Interviewer: The target is a type II toxin-antitoxin system RelE/ParE family toxin from Betaproteobacteria.

Target sequence: MRYKILAWVKQGNETSEFTEHYDRLDAKGQARCDERLRYLRDQPPHMWKDPHAKKLSWENDKLCQGIYEIRFEAGRVQQRPMGYFGQGSDEFSIMVWATHKGSQYKPSNFCELAKRRFECVCENKCRTEEIEID

Starting minibinder: GIIEESLKFIEEVAATIRSLGADDPAEEFAEDARVKIREQYAKLVSEGKTEGKVGYYLAHFLIMKALRFIKRKGLEAARPRLDELAARLRRALQ

Structure prediction before any mutation:
Amino acid sequence: MRYKILAWVKQGNETSEFTEHYDRLDAKGQARCDERLRYLRDQPPHMWKDPHAKKLSWENDKLCQGIYEIRFEAGRVQQRPMGYFGQGSDEFSIMVWATHKGSQYKPSNFCELAKRRFECVCENKCRTEEIEID
Amino acid sequence: GIIEESLKFIEEVAATIRSLGADDPAEEFAEDARVKIREQYAKLVSEGKTEGKVGYYLAHFLIMKALRFIKRKGLEAARPRLDELAARLRRALQ
Repeated sequence: MRYKILAWVKQGNETSEFTEHYDRLDAKGQARCDERLRYLRDQPPHMWKDPHAKKLSWENDKLCQGIYEIRFEAGRVQQRPMGYFGQGSDEFSIMVWATHKGSQYKPSNFCELAKRRFECVCENKCRTEEIEID
Repeated sequence: GIIEESLKFIEEVAATIRSLGADDPAEEFAEDARVKIREQYAKLVSEGKTEGKVGYYLAHFLIMKALRFIKRKGLEAARPRLDELAARLRRALQ
């Protein structure tokens, strides 16, 4: 297993935001999500690219630096769980589950949320859970 | 058929959870999974999926539901048996 997939857990919740979104997908959507995660976890970061993923690179937008989005369609909506690689570890930590419809991401502040949540996790003030993939 | 094999898997997972003394979680898993499998089956058939694809998607759905349920409930001792049951379900629904 090349990368362990972690997901941010809201304070007071038993499960991650990732798991809450995942559980609302139908069987086909869940299979697509898991197939995408299974593929990506075995790839080095430079292979996390179109069509399976994307490193966010917004000119002059430092809030989006280092964020990778995972890409798949479910329920006629483009699903965009996104997060960061761990420093010197074999981990990828999912911080936000965004969706992309039309030309708009929801939530619109996804980069700020992801950065804030990841900082909280790195400071040991926020929890993650490991996402089971098989 | 597909529904029969899926229900068999659900009951075997519930029995495994009960063997750890977790009767309430076992019932929680089984009741939810029974409802969800019928819903997902109907949805996949209505979308015109082949029998092979229906089997694949339902097996994956149930297995992941079970794996994530036992992890969420702290029942990882069930994992070796669940892996065996999952392999059998995949073979049965191929």

Designer: All structures and outcomes here are computed, not measured.

Interviewer: Is binding lost with glutamine 40 to isoleucine, glutamate 47 to alanine and phenylalanine 61 to tryptophan?

Designer: Predicted binding declines. Ile40 loses glutamine's hydrogen bond to the backbone of target Ala27, and binder Lys43 loses its salt bridge to target Asp26. Trp61 trades packing for a hydrogen bond to target Gln30, apparently too little compensation.

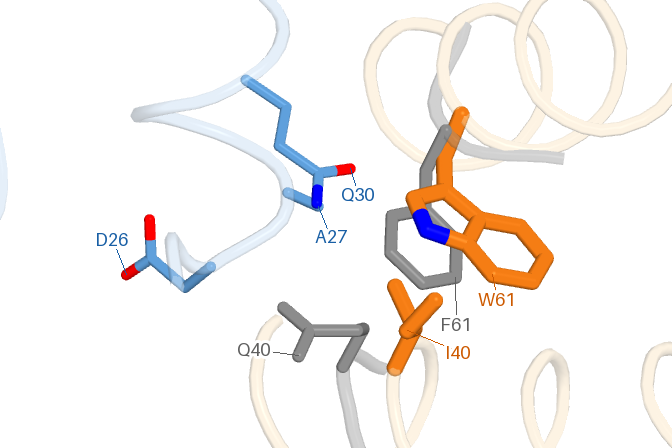
Positions 40 and 61, with old side chains gray, new isoleucine and tryptophan orange, and target Asp26, Ala27 and Gln30 blue. In every panel, a dashed line is a polar contact in that particular model; a bond that most other predictions lack is treated as absent in the text.

Interviewer: Do glutamine 40 to lysine, lysine 71 to glutamate and arginine 79 to asparagine weaken or strengthen the grip?

Designer: They greatly weaken the predicted grip, leaving no reliable placement. In the parent, Lys71 and Arg79 pair with target Glu130 and Glu132. Reversing one charge and removing the other probably suits that acidic stretch poorly.

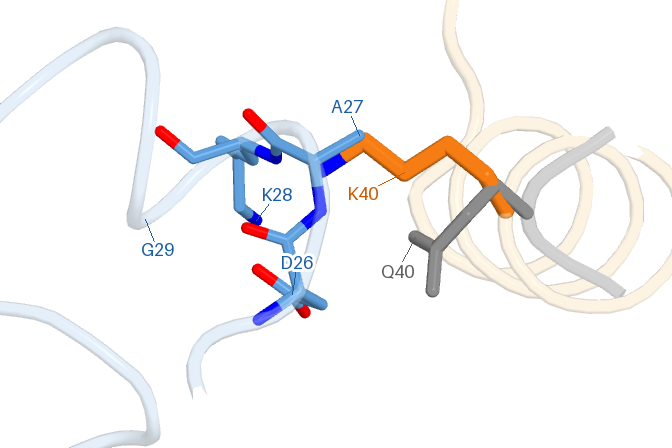
Glutamine 40 to lysine, overlaid on the parent's pose near target Asp26 and Ala27.

Interviewer: Rate glutamine 40 to histidine with methionine 64 to aspartate.

Designer: Very harmful, by prediction, with no dependable complex. Binder Met64 grazes target Asp34, Glu132 and Asp134, so an aspartate could be repelled, though His40 may share the blame.

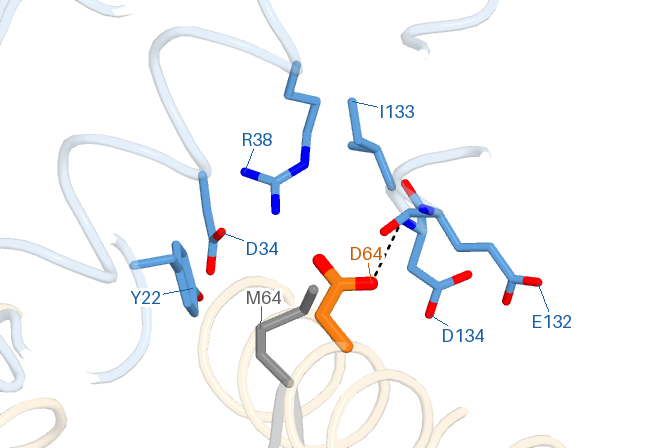
Methionine 64 to aspartate near target Asp34, Glu132 and Asp134.

Interviewer: Your verdict on glutamate 47 to threonine with arginine 68 to glutamate?

Designer: A major predicted hindrance, and the docking becomes uncertain. The parent's Arg68 packs against target Tyr22 and forms a salt bridge with target Asp34. Glutamate would put acid against acid.

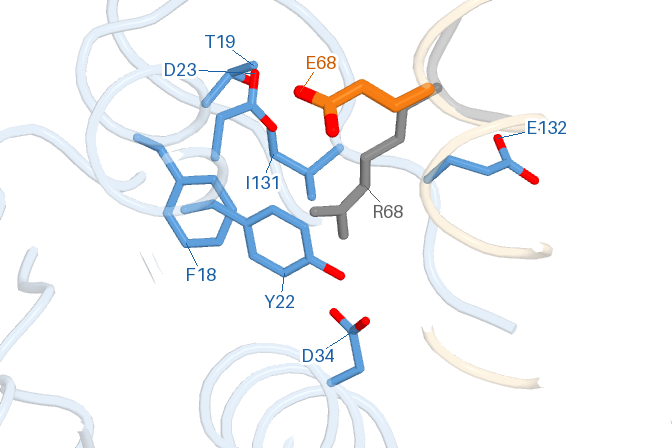
Arginine 68 to glutamate, overlaid on the parent's pose near target Tyr22 and Asp34.

Interviewer: Is binding lost with lysine 71 to arginine, arginine 72 to serine and arginine 79 to asparagine?

Designer: Predicted binding falls sharply. Arg71 leaves target Glu130 for Glu132, which position 79 releases. Ser72 loses contact with target Thr15, and binder Arg68 loses its bridge to target Asp34. Keeping a positive charge at 71 seems insufficient.

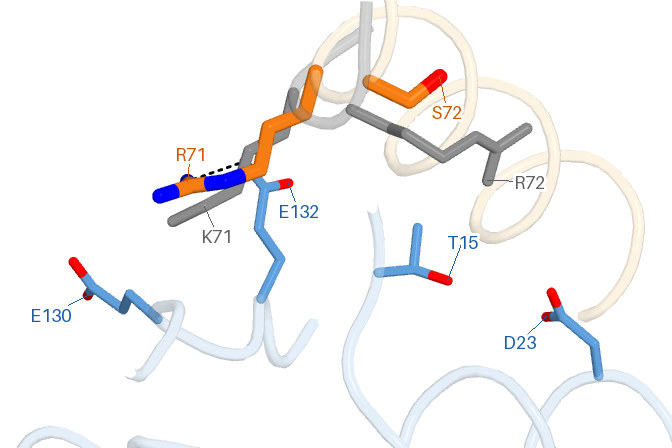
Lysine 71 to arginine and arginine 72 to serine, with target Thr15, Glu130 and Glu132.

Interviewer: What happens to the grip with tyrosine 56 to glutamate, phenylalanine 61 to valine and arginine 79 to glutamate?

Designer: It is predicted to be far weaker, without a convincing pose. The new glutamates replace partners of target Glu35 and Glu132, inviting repulsion. Valine is probably too short to cover target Ala27 and Gln30 as phenylalanine does.

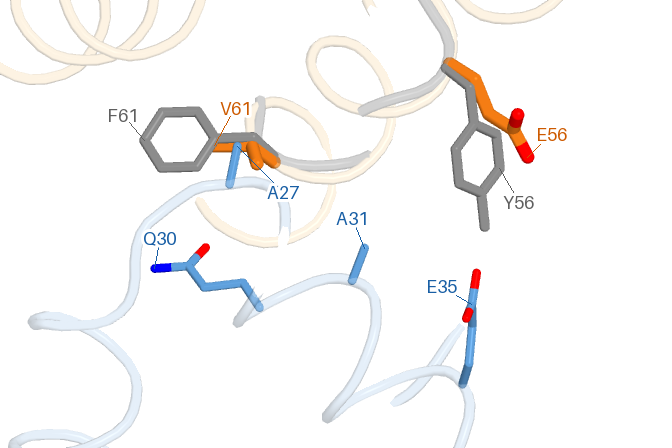
Tyrosine 56 to glutamate and phenylalanine 61 to valine, overlaid on the parent's pose near target Ala27, Gln30 and Glu35.

Interviewer: How do you rate tyrosine 57 to tryptophan with methionine 64 to valine?

Designer: Very harmful in the model, which finds no trustworthy arrangement. Binder Tyr57 lies against target Lys28 and Ala31, where tryptophan may be too bulky. Valine also shortens position 64 and favors helices less.

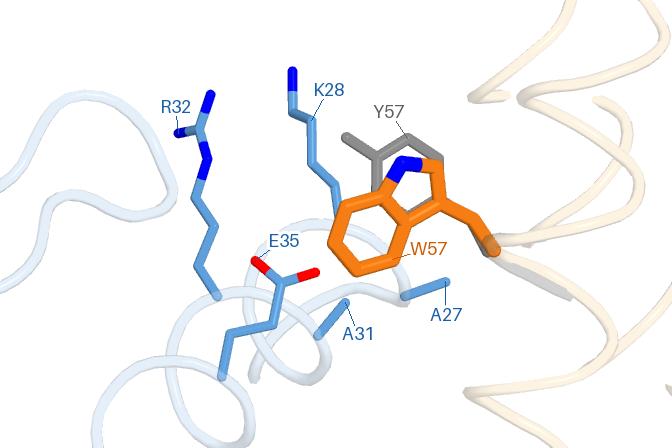
Tyrosine 57 to tryptophan, overlaid on the parent's pose near target Lys28 and Ala31.

Interviewer: Are lysine 43 to valine and leucine 67 to arginine a help or a hindrance?

Designer: A predicted help, so this variant becomes the parent. Arg67 keeps leucine's packing on target Glu132 and adds a salt bridge to target Asp134, plausibly outweighing the bridge from 43 to target Asp26 that valine gives up. Binder His60 packs more widely, and binder Arg68 switches from target Asp34 to Asp23.

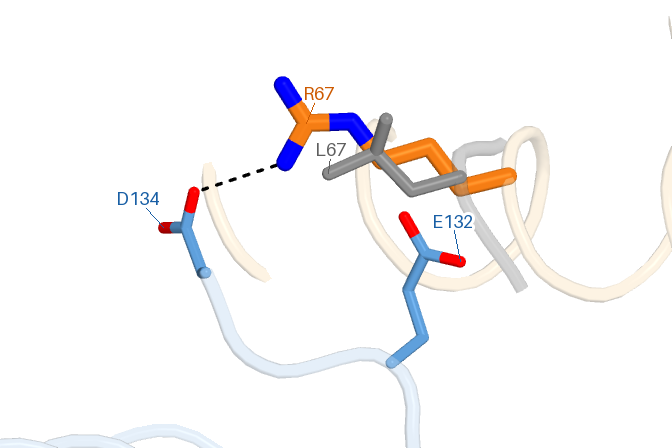
Leucine 67 to arginine beside target Glu132 and Asp134.

Interviewer: Is binding lost with glutamine 40 to glutamate and valine 43 to lysine?

Designer: No, predicted binding is preserved, and the parent stays. Glu40 keeps glutamine's backbone hydrogen bond, while Lys43 packs against target Asp26 without a salt bridge. The earlier gain survives without valine, pointing to binder Arg67 as its source.

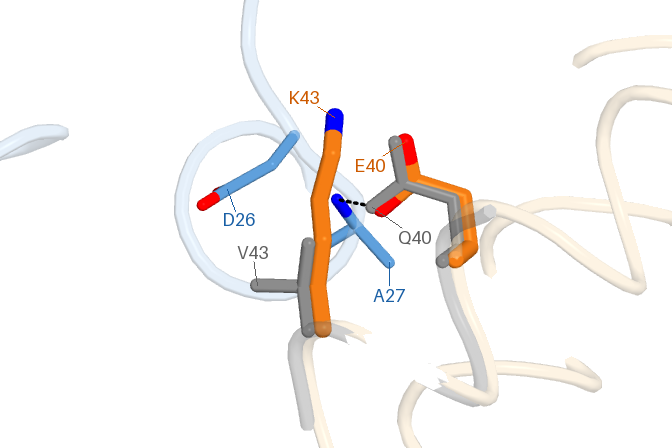
Glutamine 40 to glutamate and valine 43 to lysine beside target Asp26 and Ala27.

Interviewer: Do glutamine 40 to glutamate and lysine 49 to glutamate loosen or tighten the grip?

Designer: Neither, the modelled grip is essentially unchanged. In a binder loop, Glu49 turns a like-charge encounter with target Lys28 into a salt bridge. But Glu40 sits close to the acidic target Asp26, perhaps cancelling the benefit.

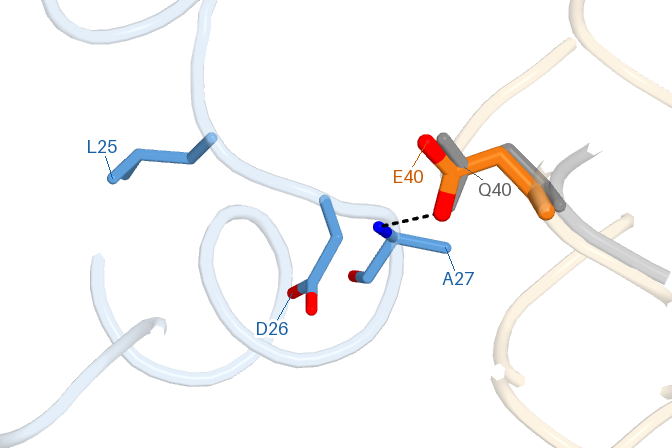
Glutamine 40 to glutamate beside target Asp26 and Ala27.

Interviewer: Rate valine 43 to phenylalanine, glutamate 47 to lysine and arginine 68 to alanine.

Designer: Very harmful, the prediction says, and the pose is unresolved. The parent's Glu47 pairs with target Lys28, and its Arg68 with target Asp23. The replacements remove both pairings, which may explain it.

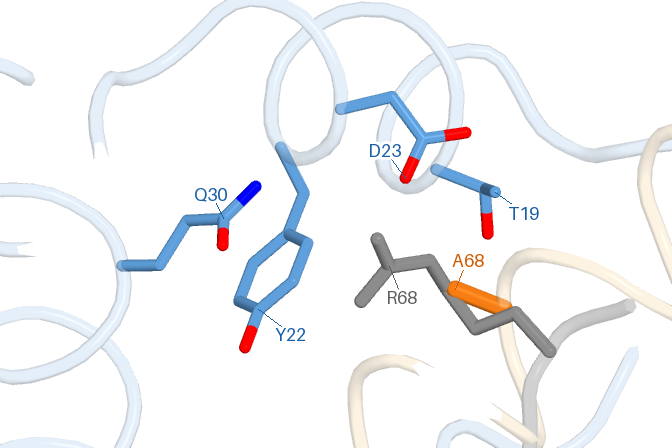
Arginine 68 to alanine near target Tyr22 and Asp23.

Interviewer: Your verdict on glutamine 40 to phenylalanine with arginine 79 to serine?

Designer: A large predicted hindrance, with no secure placement. Phenylalanine's ring cannot make the hydrogen bond to target Ala27, and serine lacks the charge and reach to pair with target Glu132.

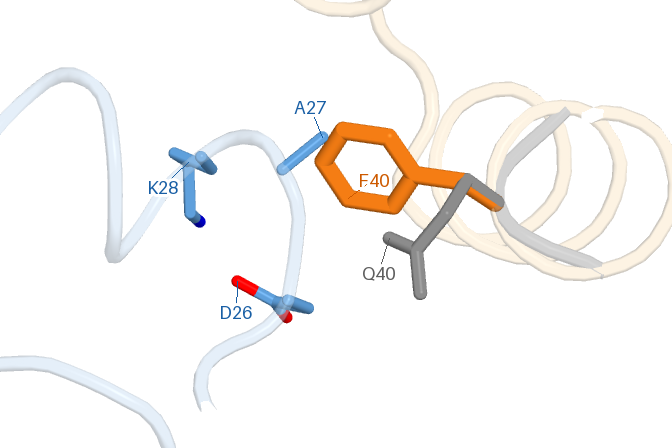
Glutamine 40 to phenylalanine, overlaid on the parent's pose near target Asp26 and Ala27.

Interviewer: Is binding lost with histidine 60 to aspartate, arginine 68 to tyrosine and arginine 79 to lysine?

Designer: Predicted binding drops steeply, and no credible complex emerges. Binder His60 hydrogen-bonds to target Asp34, which would likely repel aspartate. Tyr68 cannot form arginine's salt bridge. Lys79 keeps its charge, but its own effect is unknown.

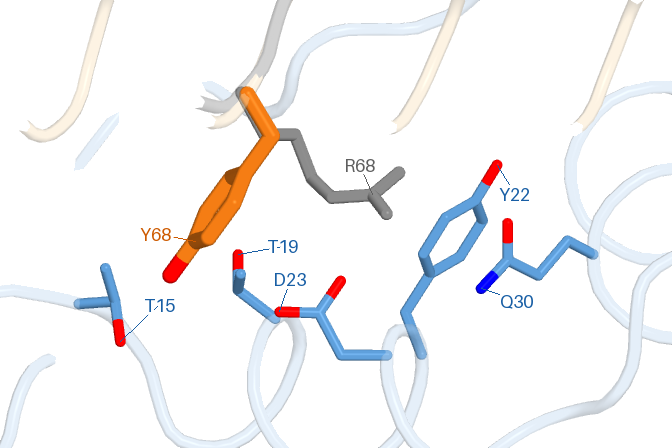
Arginine 68 to tyrosine, overlaid on the parent's pose near target Tyr22 and Asp23.

Interviewer: Is the grip weaker or stronger with glutamine 40 to glutamate, valine 43 to lysine and glutamate 84 to arginine?

Designer: About the same, as predicted binding goes. Lys43 bridges to target Asp26, but Glu40 brings a like charge close to it. Binder position 84 makes no lasting target contact with either side chain.

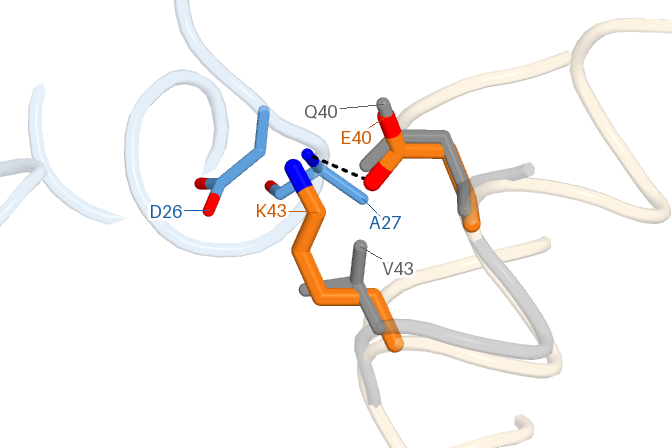
Glutamine 40 to glutamate and valine 43 to lysine near target Asp26 and Ala27.

Interviewer: Rate glutamine 40 to glutamate, valine 43 to lysine and lysine 49 to glutamate.

Designer: Beneficial, by prediction, making this the new parent. Lys43 pairs with target Asp26, Glu49 pairs with target Lys28, and binder Arg67 adds a bridge to target Glu132. Neither Lys43 nor Glu49 helps with Glu40 alone, so the two pairings may be needed together.

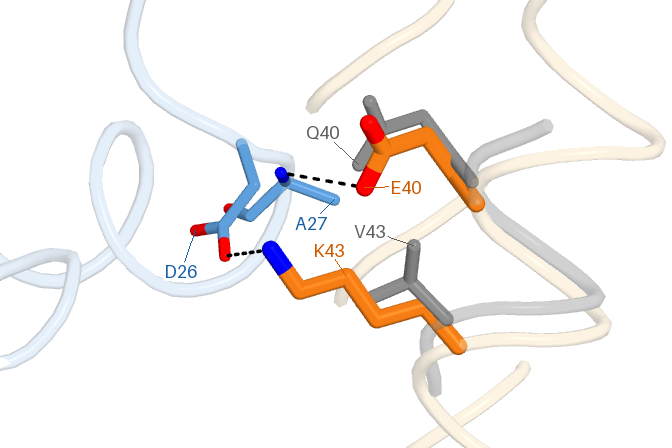
Glutamine 40 to glutamate and valine 43 to lysine, shown with target Asp26 and Ala27.

Interviewer: Help, hindrance or neither for arginine 68 to threonine with arginine 79 to alanine?

Designer: A predicted hindrance. Thr68 gives up target Tyr22 and Asp23 and only brushes Thr19. Ala79 and binder Arg67 both lose their bridges to target Glu132. Binder Arg72 takes over target Asp23, perhaps limiting the damage.

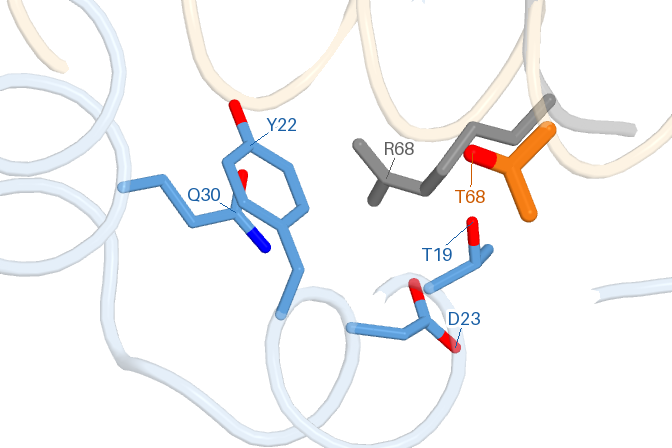
Arginine 68 to threonine near target Thr19, Tyr22 and Asp23.

Interviewer: Which design comes out best?

Designer: The one carrying glutamine 40 to glutamate, lysine 49 to glutamate and leucine 67 to arginine, with Lys43 restored. It is predicted to bind far better than the start.

Final sequence: GIIEESLKFIEEVAATIRSLGADDPAEEFAEDARVKIREEYAKLVSEGETEGKVGYYLAHFLIMKARRFIKRKGLEAARPRLDELAARLRRALQ

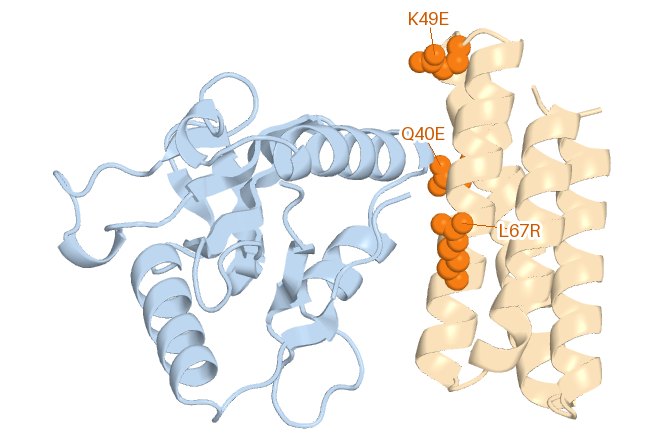
The final complex, with the target pale blue, the binder pale orange and side chains differing from the start as orange spheres.

Interviewer: What does this target want from a binder?

Designer: The predictions favor long, positive side chains facing its acids. Binder Arg67, Lys71, Arg79 and Arg90 engage the target stretch from Glu129 to Asp134, while binder Arg68 and Lys43 meet target Asp23 and Asp26. Target Lys28 instead suits acidic partners at binder 47 and 49.

They also favor glutamine or glutamate at binder 40, hydrogen-bonding to the backbone of target Ala27, and keeping binder Tyr56, Tyr57, His60 and Phe61 along the target helix from Ala27 to Glu35.

They disfavor acids at binder 56, 60, 64, 68, 71 and 79, shortening Arg68 or Arg79, and enlarging the rings at 57 or 61. Those replacements all come in combinations, so each one's individual cost remains an inference.